Our target is a transglycosylase SLT domain-containing protein from a Chloroflexota bacterium, or possibly one domain of it. Its site combines a helical surface, rich in aromatic side chains and carrying some charged ones, with a neighboring loop.

Here is the target: MVLAEPRLREVLRAAGWPRSELDNAVTIAFHESRWNPRAINSDDPSGGSYGLFQINGWWKYFGEDEVGERFDPVLAVRPLYNARYALRIWRKSGWKPWSTKRFI

And here is our starting binder, a nanobody: QVQLQESGGGLVQAGGSLRLSCAVSGIAVRKNFMYWYRQAPGKQRELVAIILLDGSTYYADSAKGRFTISRDNTKNTVYLQMDNLKPEDTAVYYCNARNPLDEYWGQGTQVTVSS

Co-folded model of the target and the binder:
Amino acid sequence: MVLAEPRLREVLRAAGWPRSELDNAVTIAFHESRWNPRAINSDDPSGGSYGLFQINGWWKYFGEDEVGERFDPVLAVRPLYNARYALRIWRKSGWKPWSTKRFI
Amino acid sequence: QVQLQESGGGLVQAGGSLRLSCAVSGIAVRKNFMYWYRQAPGKQRELVAIILLDGSTYYADSAKGRFTISRDNTKNTVYLQMDNLKPEDTAVYYCNARNPLDEYWGQGTQVTVSS
Repeated sequence: MVLAEPRLREVLRAAGWPRSELDNAVTIAFHESRWNPRAINSDDPSGGSYGLFQINGWWKYFGEDEVGERFDPVLAVRPLYNARYALRIWRKSGWKPWSTKRFI
Repeated sequence: QVQLQESGGGLVQAGGSLRLSCAVSGIAVRKNFMYWYRQAPGKQRELVAIILLDGSTYYADSAKGRFTISRDNTKNTVYLQMDNLKPEDTAVYYCNARNPLDEYWGQGTQVTVSS
């Protein structure tokens, strides 16, 4: 079920997103998944994209090396898990992995 | 720092074969999605082939059955075997490496197929 914005903001706060980035994260998640935590794009030839932030399957293989924890696509449809993993990426690289950063 | 260097292009008669190579330095081929693109004069750049992290492959319709993408992780090199070449395959062929953090292009190698 698609999240309403207040619920999404609760998830982002619970995940630990800084207040200064909440508006940006809401915007990115909108353009990635339209706030649908169950969004999966397996037609993407770059490894599939999963959940609220459309996290790429590449992180399944290299997330441990890059951000200290392997991405689990099975858990990726859980809003809190996805938002937490996106924060791990953001802390390392900012919004660089998300082409939708052009909207923020 | 990061370099993708294509080679193996040239002139070939229709029906012939070429093997393109993309020698990669500064990044690991195994950690990237690897692509071949081509661009003919006056046309948009188009996808030819992909090799994914697990080794599975995808081909544009124009390449299916004639072209084979492969990689050698120990030599950090990607290949495009092109068989039964046609004049419409004439183009500059580009190697591309991509991951969520970065994207890199080679300079291209010219392939010319004469009738």

Every structure I describe, and every effect on binding, is a computed prediction rather than a measurement. Numbering runs straight along each chain, without an antibody scheme. Mutations are always in the binder, and the residues they touch are the target's. Each mutant is made from, and compared with, the best design so far, which I call the template.

We begin in CDR3 with L101F. The leucine rests on the target's W59 and makes a backbone hydrogen bond to K96. Set against the template, the mutant's predicted affinity comes out about even. The ring reaches W58, W59, S93, K96 and P97, but the hydrogen bond goes, perhaps cancelling the benefit. We keep the starting design.

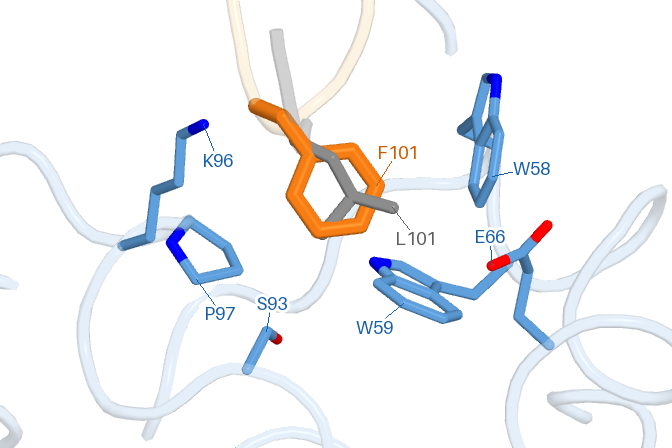
L101F near the target's W59, S93 and K96, with the old side chain gray, the new one orange and target residues blue. Each close-up shows one of several predicted models, with close polar atoms joined by dashes; a bond that most other predictions lack is treated as absent in the text.

Now take I50L/L53P/L101F, which adds two CDR2 mutations. I50 grazes the target's P45, and L53 lies against W58, Y61 and F62. Predicted affinity stays about where it was. L50 settles on P45 and S46, P53 keeps Y61 and F62 but leaves W58, and F101 sits as before. Gains and losses may balance, and none of these is kept.

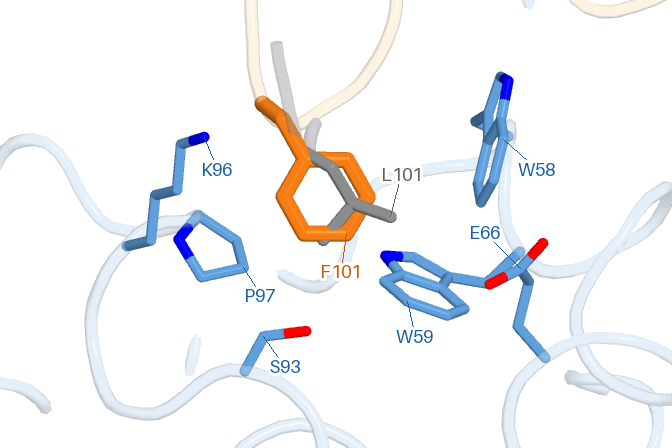
L101F with the target's W58, W59, S93, K96 and P97.

F33A removes a CDR1 ring that lies against the target's S46 and W58. With alanine in place, the binder is predicted to bind worse. A33 makes no lasting contact, and the binder's L53 loses Y61, so the ring probably fills useful space between the target's loop and helix.

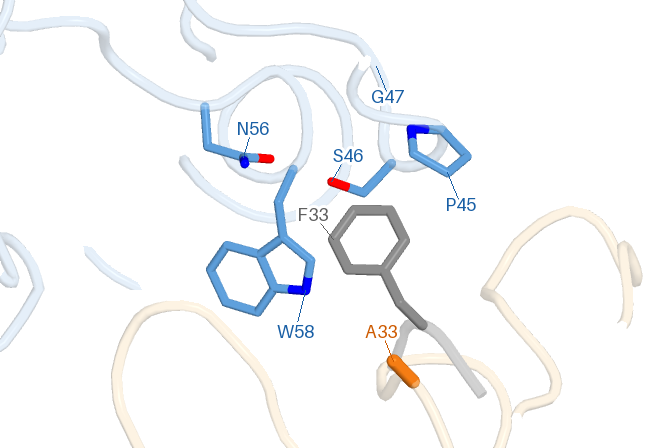
F33A beside the target's S46 and W58.

Next is K31Y/Y35H/L53K. In CDR1, K31 touches the target's F62 and forms a backbone hydrogen bond to W58, while Y35 has no steady partner. L53 sits on the aromatic patch. The computed affinity comes out far behind the template's, and no reliable binding arrangement emerges. A charged lysine among those rings could be costly, but we cannot separate the three mutations.

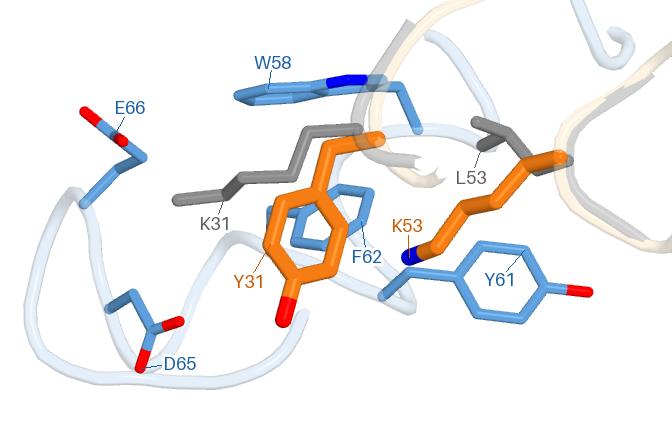
L53K and K31Y, laid onto the earlier design's pose, near the target's W58, Y61 and F62.

In N32A/F33I/N99D, N32 has no regular contact, F33 touches the target's S46 and W58, and N99, in CDR3, also leans on W58. Predicted affinity falls sharply. Again the placement is uncertain, so I can only suggest that losing a ring and adding a charge beside that tryptophan disturbs the fit.

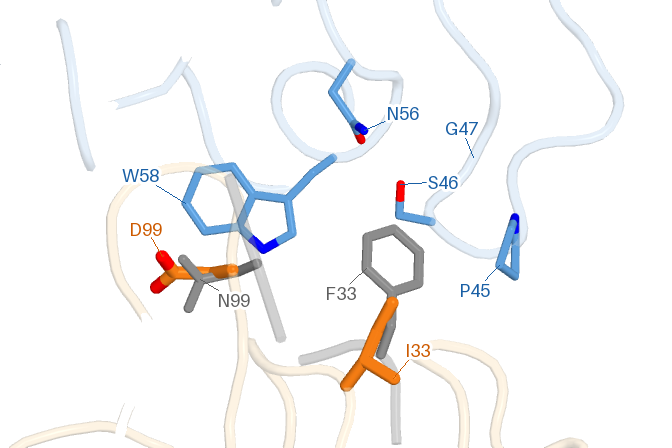
F33I and N99D near the target's S46 and W58.

Consider K31R/N32Y/L53P. Recall that K31 meets the target's W58 and F62, N32 is free, and L53 covers W58, Y61 and F62. This binder is predicted to bind better, and it becomes the template. R31 keeps the lysine's contacts and adds salt bridges to D65 and E66, plausibly because its broad guanidinium group reaches those acids more easily. Y32 only brushes W58. P53 sits on Y61 and F62, and the binder's neighboring D54 now hydrogen-bonds to Y61. The arginine is an attractive explanation, but the three share the credit.

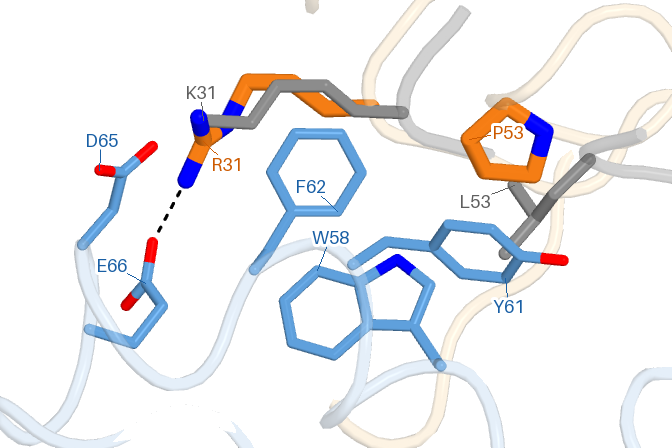
K31R and L53P with the target's Y61, F62, D65 and E66.

On this template we try F33S, where the ring touches the target's S46, G47 and W58. The predicted affinity comes out roughly even. Serine hardly reaches S46, though the binder's L52 now contacts it. That may compensate, but the contacts do not really explain why serine is tolerated here when alanine earlier was not. F33 stays.

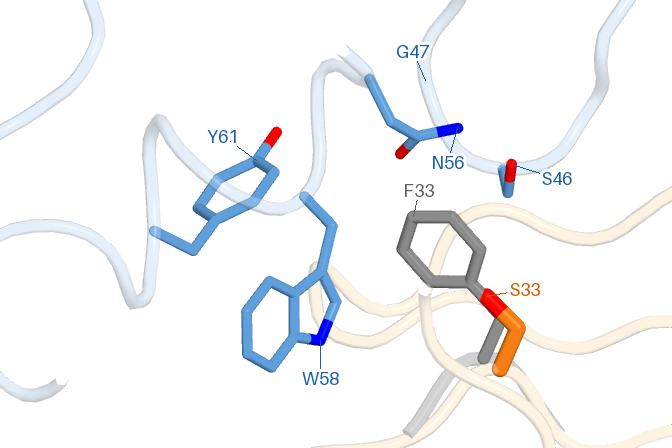
F33S near the target's S46, G47 and W58.

Y32R/L52N/N99L changes all three CDRs. Y32 skims the target's W58, L52 skims P45 and Y61, and N99 rests on W58. Modelled affinity drops a long way. With no trustworthy structure, the cause stays open, although N99 is the firmest of the contacts being altered.

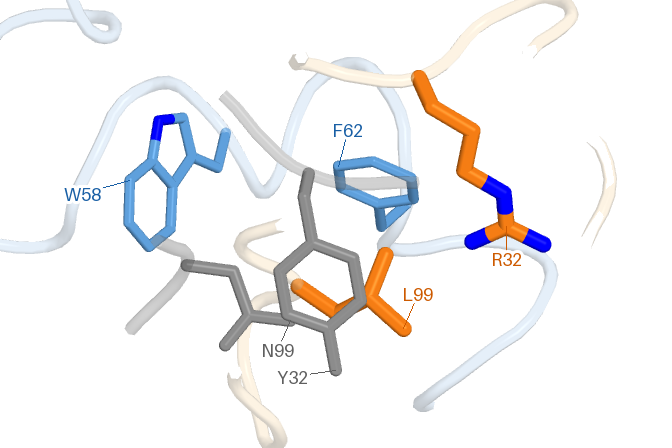
N99L and Y32R near the target's W58 and F62.

R31K/D102N alters both sets of salt bridges, from R31 to the target's D65 and E66, and from D102, in CDR3, to K96. The prediction is weaker binding. K31 keeps W58 and F62 but loses the acids, and N102 makes just a hydrogen bond to K96. Charge pairing seems to matter, though we cannot say which loss costs more.

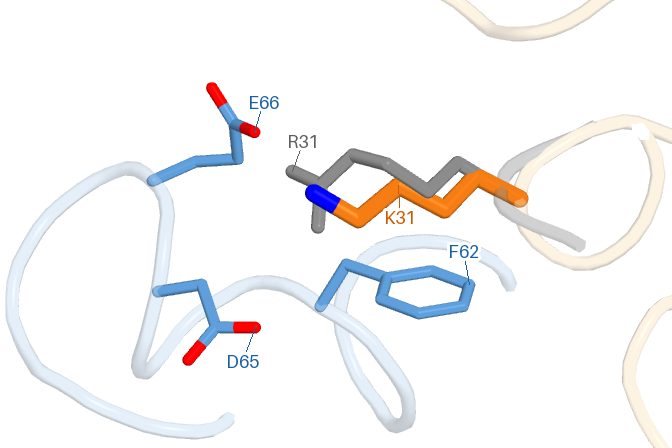
R31K with the target's F62, D65 and E66.

L52R replaces the CDR2 leucine that lightly touches the target's P45 and Y61. Against the template, predicted affinity comes out behind. R52 lies on Y61 and hydrogen-bonds to the backbone of P45, and the binder's Y35 and L47 also engage that loop. But R31 lets go of W58 and F62. The binder seems to shift, giving up more than it gains, and the leucine stays.

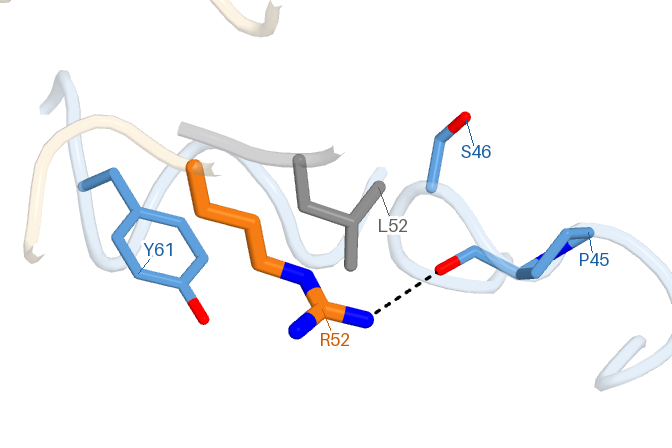
L52R beside the target's P45, S46 and Y61.

N99T swaps the asparagine on the target's W58 for another small polar residue. Predicted affinity falls. Threonine still touches W58, but the binder's D102 loses its salt bridge to K96. I infer that position 99 helps shape CDR3, and that a branched side chain shapes it differently.

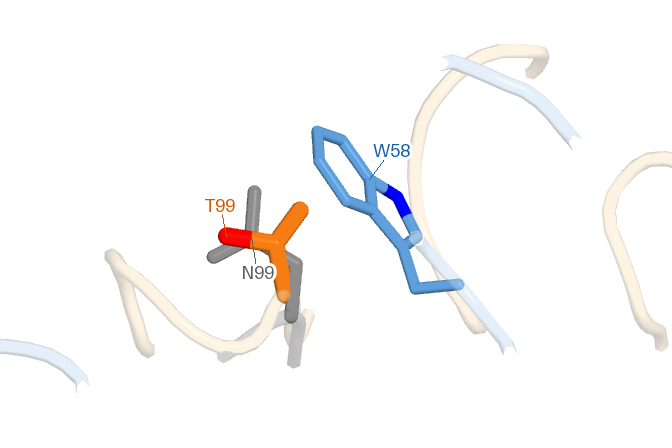
N99T against the target's W58.

P100F/L101F puts two rings into CDR3, where P100 nestles against the target's N56, W58 and W59, and L101 now touches P97. The binder is predicted to bind far worse, and finds no convincing position. Since L101F alone was neutral on the starting design, suspicion falls on losing the compact, rigid proline.

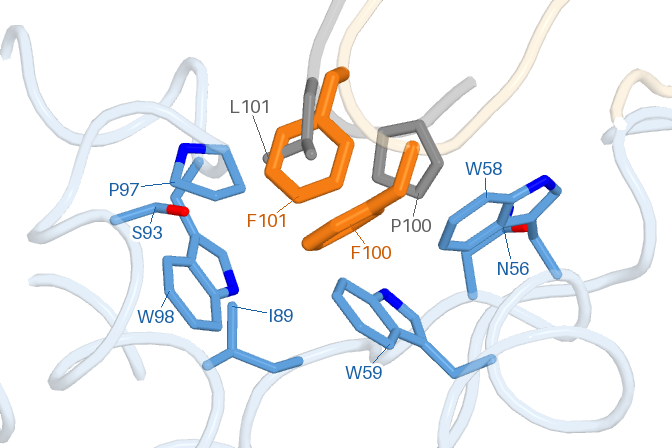
P100F and L101F near the target's N56, W58, W59 and P97.

With R31F/N99I, we replace the arginine that spans the target's W58, F62, D65 and E66, along with the asparagine on W58. Computed affinity comes out far behind, and the complex is too uncertain to read. Phenylalanine cannot pair with acids, and isoleucine branches as threonine does, so both may contribute.

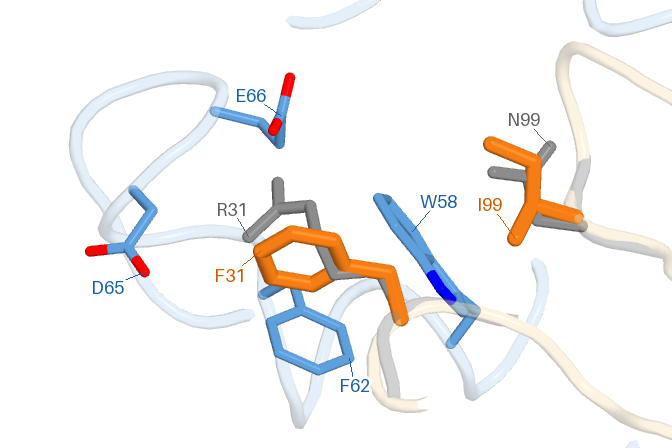
R31F and N99I with the target's W58, F62, D65 and E66.

We return to L101F, now on the template where the leucine touches the target's P97. Predicted affinity is essentially unchanged. The ring covers W59, K96 and P97, and the binder's Y35 gains a hydrogen bond to D44. Meanwhile, the salt bridges to D65 and K96 and the hydrogen bond to Y61 disappear. It looks like an even trade, and the template stands.

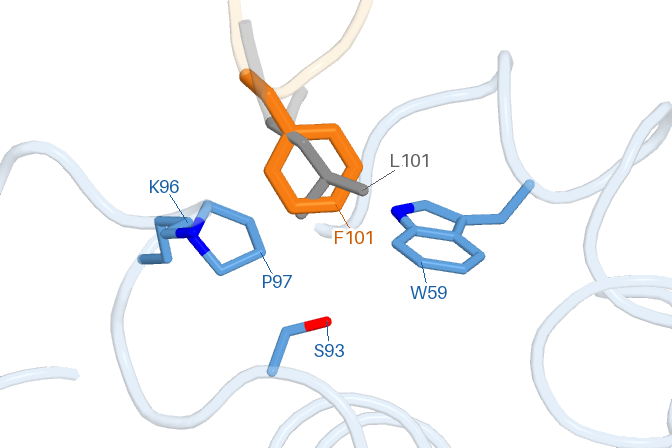
L101F with the target's W59, S93, K96 and P97.

Y32V/F33I/P53I brings in three branched side chains. Y32 brushes the target's W58, F33 touches S46, G47 and W58, and P53 rests on Y61 and F62. We get a prediction of poorer binding. V32 has no steady contact, and I33 retains only S46. I53 adds W58, but the binder's D54 loses its hydrogen bond to Y61. Those losses may outweigh the extra packing.

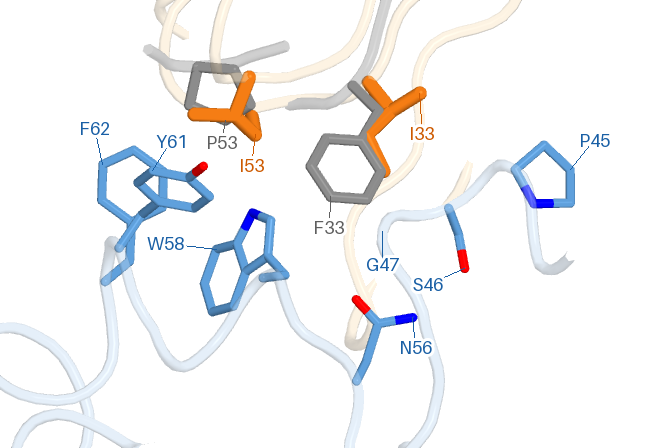
F33I and P53I near the target's S46, W58, Y61 and F62.

In P53L/N99D/L101G, the outgoing residues sit on the target's Y61 and F62, on W58, and on P97, respectively. Predicted affinity comes out far behind the template's. L53 regains W58 and D99 still touches it, but G101 scarcely reaches K96 and P97, and the binder's R31 loses D65. A more flexible CDR3, with a charge against tryptophan, could account for the drop.

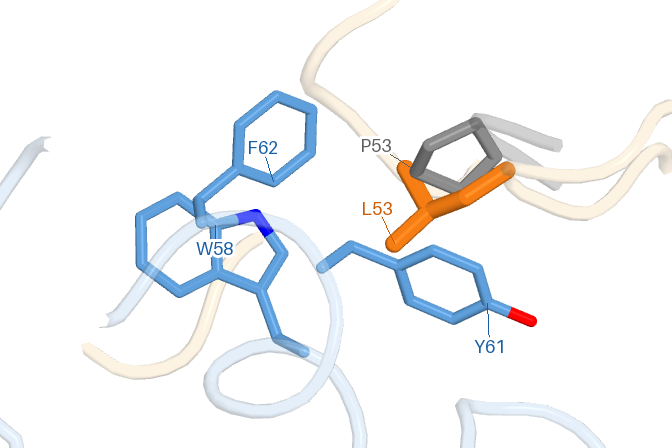
P53L against the target's W58, Y61 and F62.

L52R/L101F combines two mutations we have met separately. L52 is just in touch with the target's P45 and Y61, and L101 with P97. Predicted affinity rises, and this is our new template. R52 lies on Y61, while F101 fits against W59, E66, K92 and S93, with a backbone hydrogen bond to K96. The binder's Y35 and L47 engage the target's loop, and R31 again releases W58 and F62. On the same template, L52R alone was predicted to hurt and L101F alone to do little. My reading is that the arginine shifts the binder, and the ring makes that shift worthwhile.

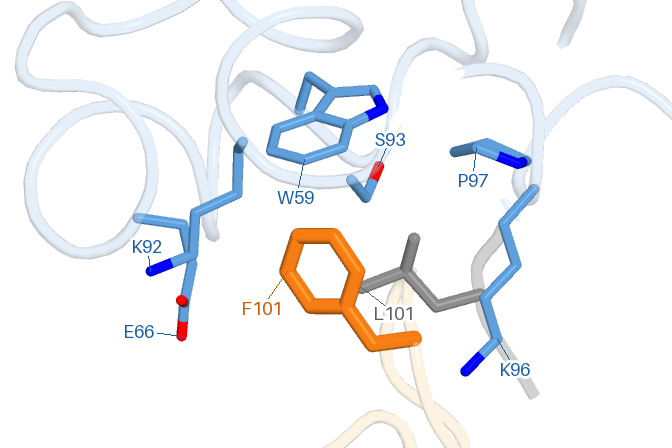
L101F among the target's W59, E66, K92 and S93.

From here we try Y32R/D54E/F101L. Y32 grazes the target's F62, D54 rests on Y61, and F101 occupies the niche just described. The binder is predicted to bind much worse. R32 still grazes F62, E54 gains a hydrogen bond to Y61, and L101 keeps most of the ring's partners but loses S93. The binder's R52 trades Y61 for the backbone of P45, and L47 leaves P45. Undoing the R52 and F101 pairing may contribute, but these modest changes hardly explain so large a loss.

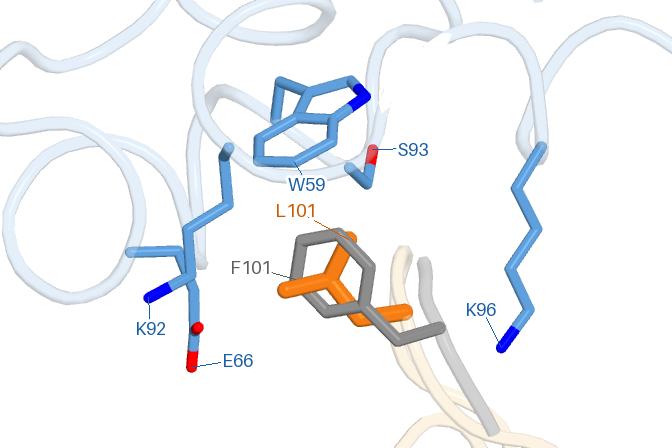
F101L with the target's W59, E66, K92, S93 and K96.

F33M replaces a ring that now touches the target's S46, W58, Y61 and F62. Set against the template, the predicted affinity comes out ahead, and we keep the mutation. Methionine holds the same partners, and the binder's R52 gains a hydrogen bond to the backbone of P45. A flexible hydrophobic chain may fill this space while letting CDR2 settle.

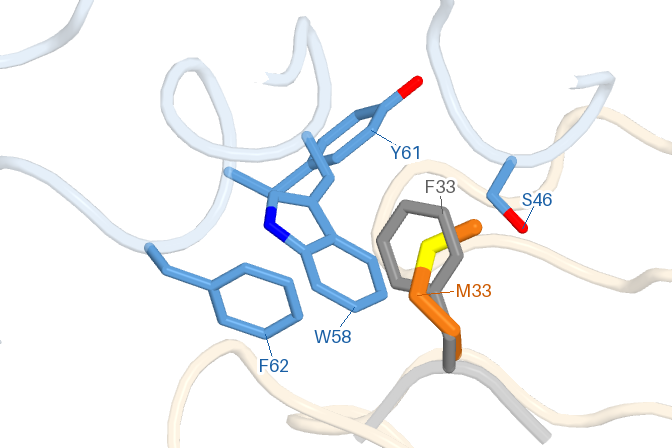
F33M among the target's S46, W58, Y61 and F62.

That mutant is the best overall. It carries K31R/N32Y/F33M/L52R/L53P/L101F, has a confidently modelled interface, and is predicted to bind far better than the starting design.

Here is its sequence: QVQLQESGGGLVQAGGSLRLSCAVSGIAVRRYMMYWYRQAPGKQRELVAIIRPDGSTYYADSAKGRFTISRDNTKNTVYLQMDNLKPEDTAVYYCNARNPFDEYWGQGTQVTVSS

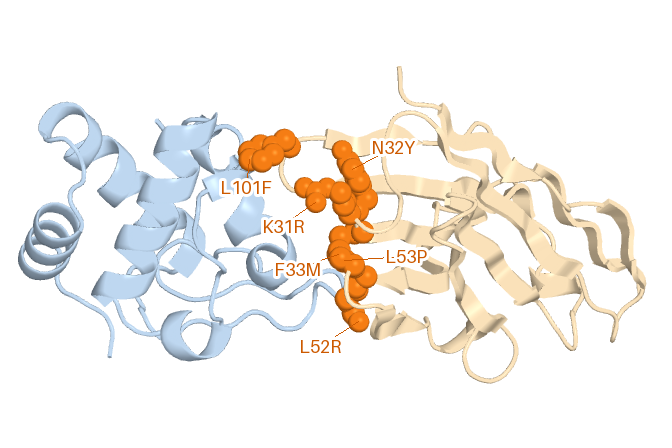
The whole final complex, with the target pale blue, the binder pale orange and side chains that differ from the start as orange spheres.

So what does this target want? The predictions favor covering its aromatic W58, W59, Y61 and F62 with well-fitting, largely nonpolar side chains. In the binder, that means flexible methionine at 33, compact proline at 100 and, with less evidence, proline at 53. They favor phenylalanine at 101, against the target's W59, E66, K92 and S93, together with arginine at 52, reaching Y61 and the backbone of P45. Around that core, the binder's R31 pairs with the target's D65, its Y35 hydrogen-bonds to S46, and its L47, I50 and Y58 rest on P45.

The predictions argue against replacing the binder's N99, since every mutant that does so fares worse, and against introducing R52 without F101. Bulk at 100, glycine at 101, arginine at 32 and isoleucine at 33 also deserve caution, though each appears only alongside other mutations. Above all, they favor judging side chains together, because the same mutation can fare differently in different company.